Target, a phage tail fiber protein from Nocardiopsaceae (possibly one domain of it): MALAADFRNRLLDGGGVGEAVTASLHTSTAEPTAGSDEVTGGSYARQAITWAAASSGSVSVAQEIAFNVPAGTTVRWVGLWDASSTWLGALKTSTDEVFESAGVARVDPATINLTNQP

Starting antibody Fv: VH: EVQLVQSGAEVKKPGESLKISCKGSGYTFTKGWIGWVRQMPGKGLEWMGVIKPGKSDTRYSPSFQGQVTISADKSISTAYLQWSSLKASDTAMYYCARDMDDLEVVLFPLEYGVWGKGTTVTVSS VL: QSVLTQPPSASGTPGQRVTISCSGSSSNYERTEVYWYQQLPGTAPKLFIYRNNRRPSGVPDRFSGSKSGTSASLAISGLRSEDEADYYCAARDSKLKAGVFGTGTKVTVL

The predicted pose of the binder on its target:
Amino acid sequence: MALAADFRNRLLDGGGVGEAVTASLHTSTAEPTAGSDEVTGGSYARQAITWAAASSGSVSVAQEIAFNVPAGTTVRWVGLWDASSTWLGALKTSTDEVFESAGVARVDPATINLTNQP
Amino acid sequence: EVQLVQSGAEVKKPGESLKISCKGSGYTFTKGWIGWVRQMPGKGLEWMGVIKPGKSDTRYSPSFQGQVTISADKSISTAYLQWSSLKASDTAMYYCARDMDDLEVVLFPLEYGVWGKGTTVTVSS
Amino acid sequence: QSVLTQPPSASGTPGQRVTISCSGSSSNYERTEVYWYQQLPGTAPKLFIYRNNRRPSGVPDRFSGSKSGTSASLAISGLRSEDEADYYCAARDSKLKAGVFGTGTKVTVL
Repeated sequence: MALAADFRNRLLDGGGVGEAVTASLHTSTAEPTAGSDEVTGGSYARQAITWAAASSGSVSVAQEIAFNVPAGTTVRWVGLWDASSTWLGALKTSTDEVFESAGVARVDPATINLTNQP
Repeated sequence: EVQLVQSGAEVKKPGESLKISCKGSGYTFTKGWIGWVRQMPGKGLEWMGVIKPGKSDTRYSPSFQGQVTISADKSISTAYLQWSSLKASDTAMYYCARDMDDLEVVLFPLEYGVWGKGTTVTVSS
Repeated sequence: QSVLTQPPSASGTPGQRVTISCSGSSSNYERTEVYWYQQLPGTAPKLFIYRNNRRPSGVPDRFSGSKSGTSASLAISGLRSEDEADYYCAARDSKLKAGVFGTGTKVTVL
């Protein structure tokens, strides 16, 4: 998990739910910084995030996030942004997602779970 | 074609009120933000503030808070910039611009892909 | 006081590469995106770079943007006489809750 340290801490404290309002996709092999190496082209666009209510010390997105992705793209990270478009950090995908043809990248709600476990 | 048409040049005296306009066409006026930018003669660009007409959501740079009023009339697809009492230092070019990022959750837009031609305001005694 | 500082001028001869810096005075600019505007004399500004390094349709690919930390750069390769203009960076200032334009750079083609 490659979230910015201050954002991760706010989520763990229970005060950061809803702070990340948009998501983006990134192609770099290294962790993107300040939004670097974002997917471009085709009908790709950043997507809004809807958070589910917190439950049992964790929070998750309420709905799958779907992105149109142009051909020739390899998705490696999901970027998170606040309402002022400030970069909050990125989550590494479990595997590189290769789009030889244009397609839809889907971010499962379960992949953005954070828990405040002892 | 997305267009912003601004009202014509104004010559005013100090203490007078003024309301200048920016009419949008070629898109859904209530979606997205309209920003206002000042440029004093021979000077750079200054971000004044923005309005999201569908929500009447207005945000100001601290330098302009309380100095001007930004408003909109969505029934005629028009945004406004207004002074209750003009000063000579208000002499400038004023641009309106449309943010091209269609995500409504972003609050401080800077992706101004469409600009009006500007309204010259001259305030002199 | 949050400022995006640019050199007041830059120059080159046709065909040269010119770079323009944009430096934020506060660490809060580290994670914000930078935009660049060209303003030809007597005209409205035009968006040339958005989100650090993307070009809108119609902007020549000899214009490029980059960002590292609180610093951003606009590069013009293959400088042409029509590139003579004022150039402004812009970024959001999350503490002011406002947009901010840079101080501006006049590019002269010699």

The site comprised the target's strand residues Val21, Thr22, Trp81 and Leu88, with loop residues Ala34, Glu38 to Thr40, Arg46 to Ala48 and Ala83 to Trp87. Antibody residues carry the prefix H: (heavy) or L: (light) and are numbered sequentially along each chain; target residues have no prefix. All structures, and every gain, loss or lack of change in binding, were computational estimates rather than measurements.

Initially, CDR-H3 rested H:Leu103 against Thr22, Arg46 and Ala48, H:Val105 against Val21 and H:Phe108 against Ser84. Backbone hydrogen bonds joined H:Leu107 to Ala83 and L:Arg31 to Trp87, while salt bridges linked L:Glu33 to Arg46 and L:Arg54 to Glu38. Each candidate was made from, and compared with, the best design so far, called the incumbent.

The replacement H:L103Y was predicted to destabilize the complex greatly. Leucine had lain against Thr22, Arg46 and Ala48, where a larger, more rigid ring may fit poorly. The candidate could not be placed reliably on the target, so its contacts were unknown, and it was set aside.

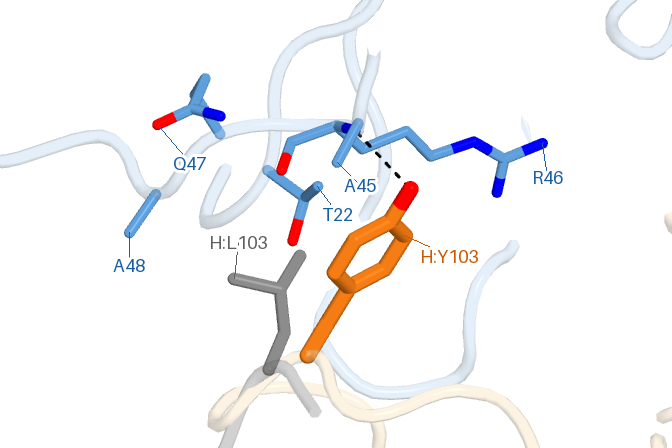
H:L103Y is shown with Thr22, Ala45, Arg46, Gln47 and Ala48, with the old side chain gray, the new one orange and target residues blue. These views use one predicted model apiece and draw its polar contacts as dashes; a bond that most other predictions lack is treated as absent in the text.

With L:R51S, in CDR-L2, computed binding went down sharply. L:Arg51 had leaned on Arg46 despite their shared positive charge. No dependable arrangement emerged for the serine candidate, but the result suggested that packing by the long side chain outweighed any repulsion. Arginine stayed.

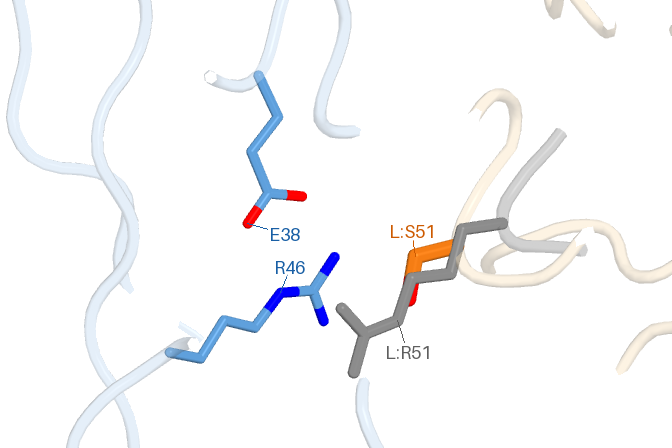
L:R51S is shown with target residues Glu38 and Arg46.

H:W33A, in CDR-H1, was predicted to stabilize the complex and was carried forward. Neither tryptophan nor alanine touched the target consistently, yet H:Val105 now reached Ala48 and L:Arg31 reached Thr86. Removing the bulky ring may have let the binding loops settle differently.

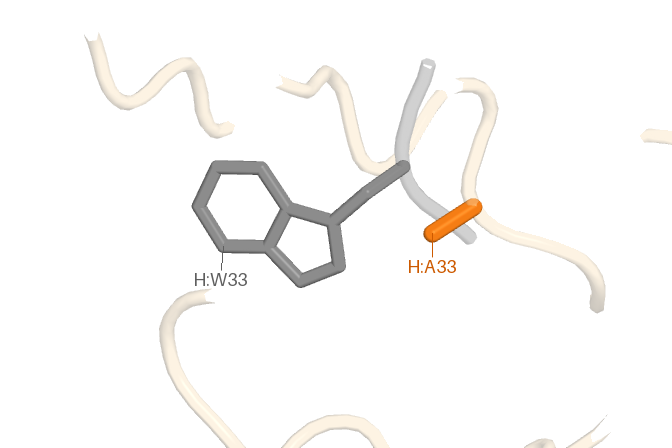
H:W33A is shown with no target residue near enough to draw.

Computed binding went down with H:F108V, and the incumbent stood. Phenylalanine had rested on Ser84, whereas valine only grazed Ala83, and L:Arg31 lost Thr86. In this setting, the smaller side chain apparently gave up packing without compensation.

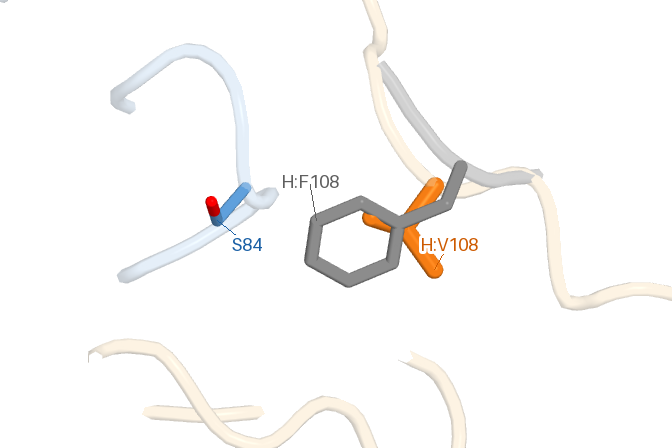
H:F108V is shown with target residue Ser84.

H:L103Y, now made alongside H:Ala33, was predicted to destabilize the complex and was discarded. In this incumbent, leucine contacted Thr22, Arg46 and Gln47. Tyrosine kept only Arg46, adding a hydrogen bond to its backbone. That bond seemed a poor exchange for leucine's broader fit.

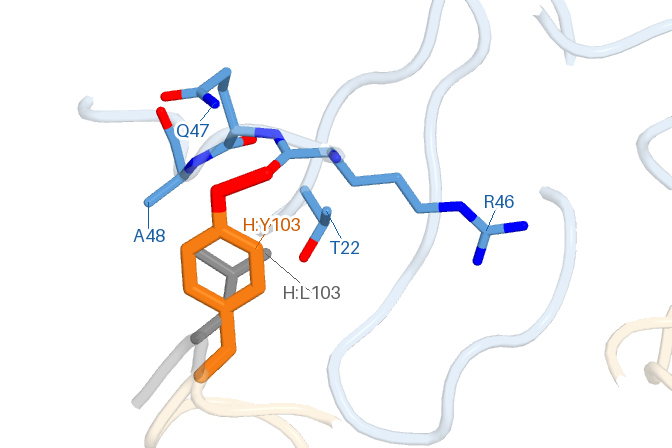
H:L103Y is shown with target residues Thr22, Arg46, Gln47 and Ala48.

H:P109S, in CDR-H3, left computed binding essentially unchanged and was not adopted. Proline had made no persistent contact, and serine just brushed Ser85. The H:Phe108 backbone gained hydrogen bonds to Ala83 and Ser85, and L:Arg92 gained one to the Ser84 backbone. However, H:Leu103 lost Thr22 and Arg46, and L:Arg31 lost Thr86, so gains and losses may have cancelled.

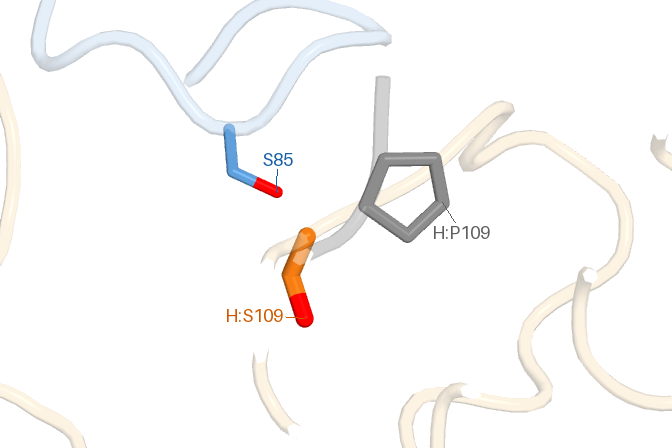
H:P109S is shown with target residue Ser85, the old binder overlaid on the new pose.

Together, H:E104D, H:V105G and H:F108V were predicted to destabilize the complex greatly. Neither acidic residue at H:104 engaged the target steadily. Glycine surrendered the nonpolar packing of H:Val105 on Val21 and Ala48, merely skimming Val21 and Ala83. H:Val108 scarcely reached Ala83 and left Ser84, while L:Arg31 lost Thr86. Reduced CDR-H3 packing was a plausible cause, and the incumbent remained.

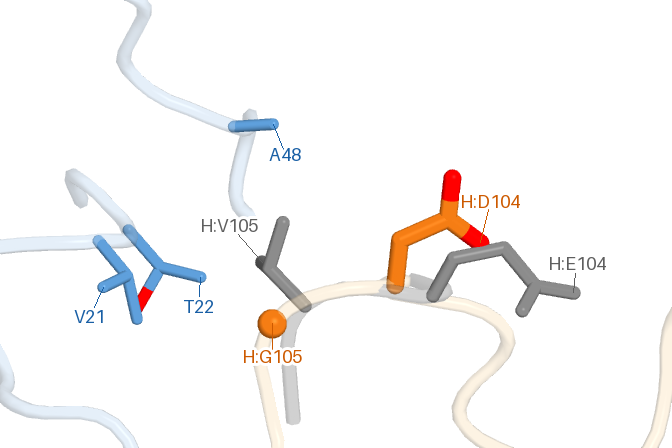
H:V105G and H:E104D are shown with target residues Val21, Thr22 and Ala48.

When H:V105G and H:F108V were combined with L:R92V, computed binding went up, and all three entered the incumbent. Glycine again made only glancing contact, but H:Val108 now lay against Ser84 and formed a backbone hydrogen bond with Ala83. In CDR-L3, L:Arg92 had covered Ser84 and Ser85, whereas valine hardly met Ser84. L:Lys97 gained a salt bridge to Asp82, L:Thr32 took over from L:Arg31 at Thr86, and H:Leu107 lost its packing on Ala83. Shortening L:92 may have made room for the target loop to approach CDR-H3.

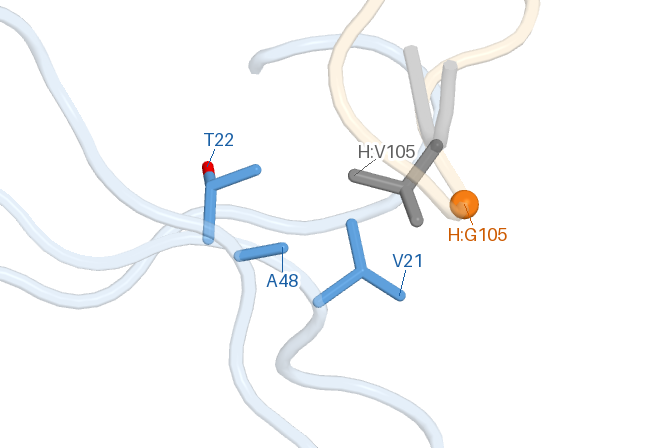
H:V105G is shown with target residues Val21, Thr22 and Ala48.

H:E104D alone was predicted to be neutral, and glutamate was retained. Glutamate had lightly touched Val21, Thr22 and Ala48, and the shorter aspartate still brushed Val21 and Ala48. This candidate differed from the strongly disfavored triple replacement only by L:R92V, which isolated that change as the source of the predicted recovery in this background.

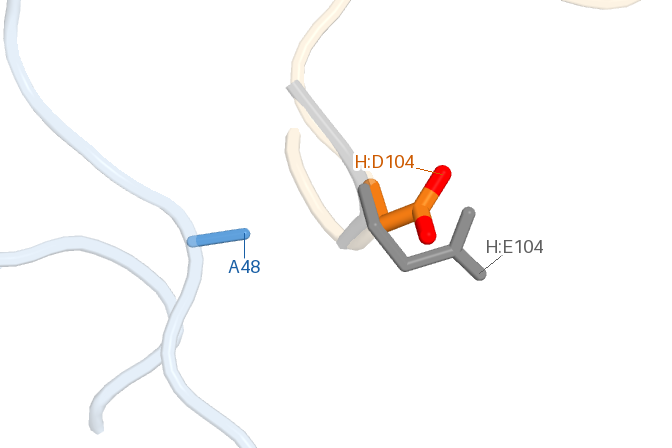
H:E104D is shown with target residue Ala48.

Computed binding went down steeply for the candidate carrying H:V108T, L:R31M and L:S94K, which was dropped. Threonine preserved valine's contacts with Ala83 and Ser84, and lysine, like serine, rested on Thr86. Methionine kept the packing and backbone pairing with Trp87 and added Ala34, but lacked arginine's additional hydrogen bond to the Trp87 backbone. H:Leu107 regained packing on Ala83, while the bridge from L:Lys97 to Asp82 disappeared. The lost polar interactions may have mattered, although no single replacement could be blamed.

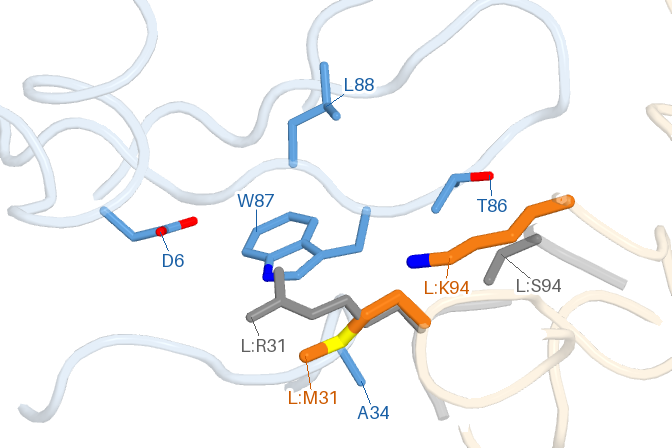
L:R31M and L:S94K are shown with target residues Asp6, Ala34, Thr86, Trp87 and Leu88.

The combination of H:D57K, H:V108Y and L:V92R was predicted to destabilize the complex and was not kept. Position H:57, in CDR-H2, had no lasting contact with either charge. Tyrosine touched Ser84 but lost the backbone bond to Ala83, while the restored arginine again covered Ser84 and Ser85. H:Leu107 regained Ala83 packing, L:Arg31 replaced L:Thr32 at Thr86, and the Asp82 bridge broke. This return to the earlier pattern suggested that large residues at H:108 and L:92 together hindered backbone pairing here.

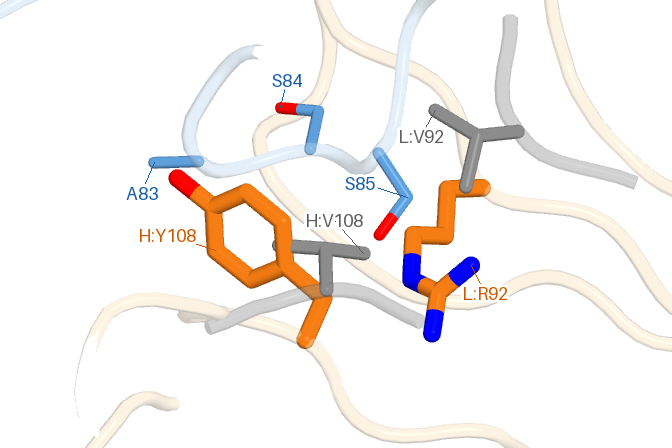
H:V108Y and L:V92R are shown with target residues Ala83, Ser84 and Ser85.

L:E30W, L:R54E and L:K97R jointly sent computed binding far down, leaving the incumbent in place. Previously, L:Glu30 had grazed Ala34, L:Arg54 had rested on Thr40 and L:Lys97 had paired with Asp82. The candidate's position was too uncertain for contacts to be assigned. Repulsion between L:Glu54 and Glu38 was one possibility, inseparable from the effects of the other replacements.

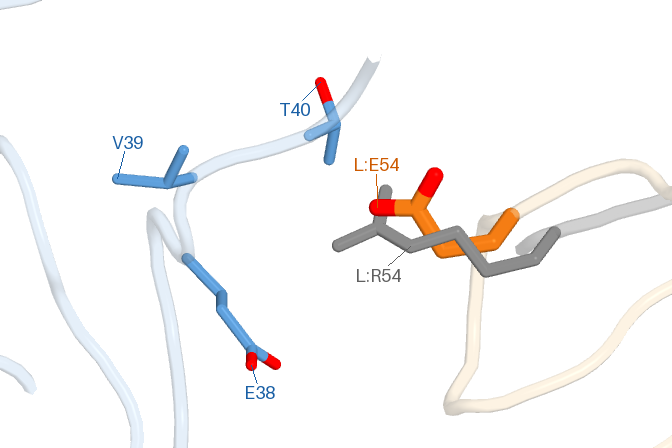
L:R54E is shown with target residues Glu38, Val39 and Thr40.

L:K97L was predicted to destabilize the complex, so lysine stayed. Uncharged leucine could not pair with Asp82 and only skimmed Ser84. H:Val108 lost its Ala83 bond and Ser84 packing, and L:Thr32 left Thr86. New contacts from L:Arg51 and L:Arg54 to Glu38, and from H:Leu107 to Ala83, did not compensate. Lysine may therefore have helped hold this target loop against the antibody.

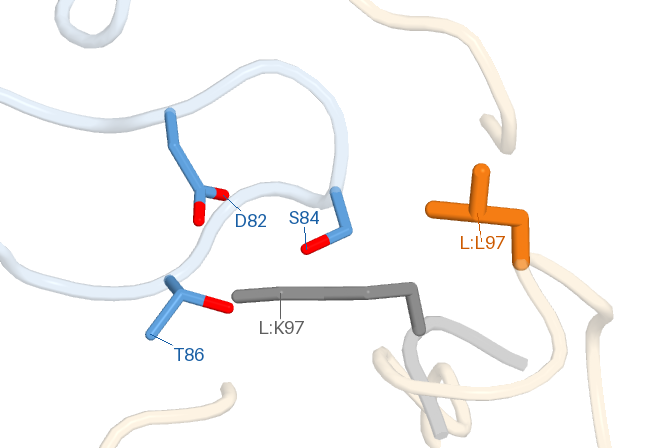
L:K97L is shown with target residues Asp82, Ser84 and Thr86.

With H:P109S made in the current incumbent, computed binding went up, and the replacement was adopted. Serine, like proline, only brushed Ser85. However, the H:Val108 backbone gained a hydrogen bond to Ser85, and both L:Val92 and L:Lys97 settled against Ser84. Releasing proline's backbone constraint plausibly aided neighboring hydrogen bonds in both serine candidates, but this time H:Leu103 kept its contacts.

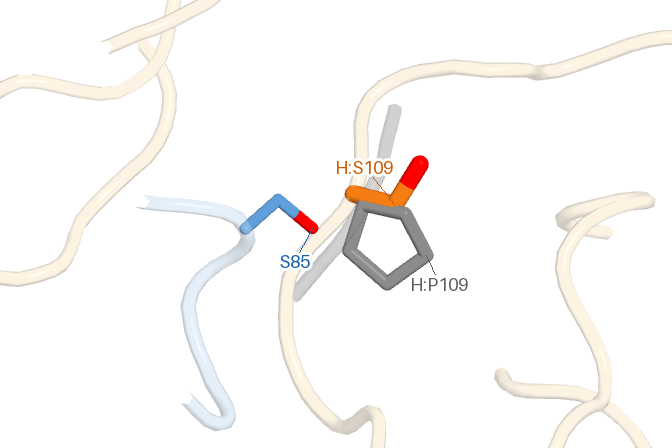
H:P109S is shown with target residue Ser85.

That candidate was the best overall. It carried H:W33A, H:V105G, H:F108V, H:P109S and L:R92V, and its confidently modelled complex was predicted to be far more stable than the starting one.

Final design: VH: EVQLVQSGAEVKKPGESLKISCKGSGYTFTKGAIGWVRQMPGKGLEWMGVIKPGKSDTRYSPSFQGQVTISADKSISTAYLQWSSLKASDTAMYYCARDMDDLEGVLVSLEYGVWGKGTTVTVSS VL: QSVLTQPPSASGTPGQRVTISCSGSSSNYERTEVYWYQQLPGTAPKLFIYRNNRRPSGVPDRFSGSKSGTSASLAISGLRSEDEADYYCAAVDSKLKAGVFGTGTKVTVL

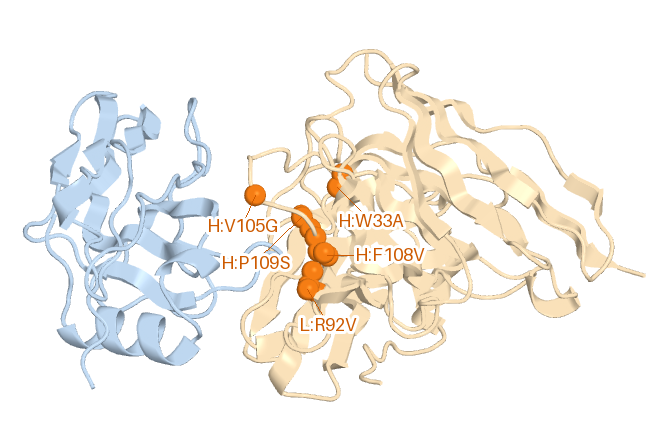
The whole final complex is shown with the target pale blue, the binder pale orange and side chains that differ from the start as orange spheres.

Overall, the predictions favored a binder that met the Ala83 to Trp87 loop with backbone hydrogen bonds from H:Leu107, H:Val108 and L:Arg31, supported by small polar residues, L:Thr32 and L:Ser94, at Thr86. They favored compact valines at H:108 and L:92 together, with glycine tolerated at H:105 in that setting, serine at H:109 and alanine at H:33. Lysine was preferred to leucine at L:97, although its final contact was with Ser84 rather than Asp82. Across the site, the favored design placed aliphatic H:Leu103 on Thr22, Arg46 and Gln47, long L:Arg51 and acidic L:Glu33 against Arg46, and basic L:Arg54 against Glu38; the last two positions were never varied alone. The predictions argued against tyrosine at H:103, serine at L:51, and trimming H:108, with or without H:105, while arginine remained at L:92.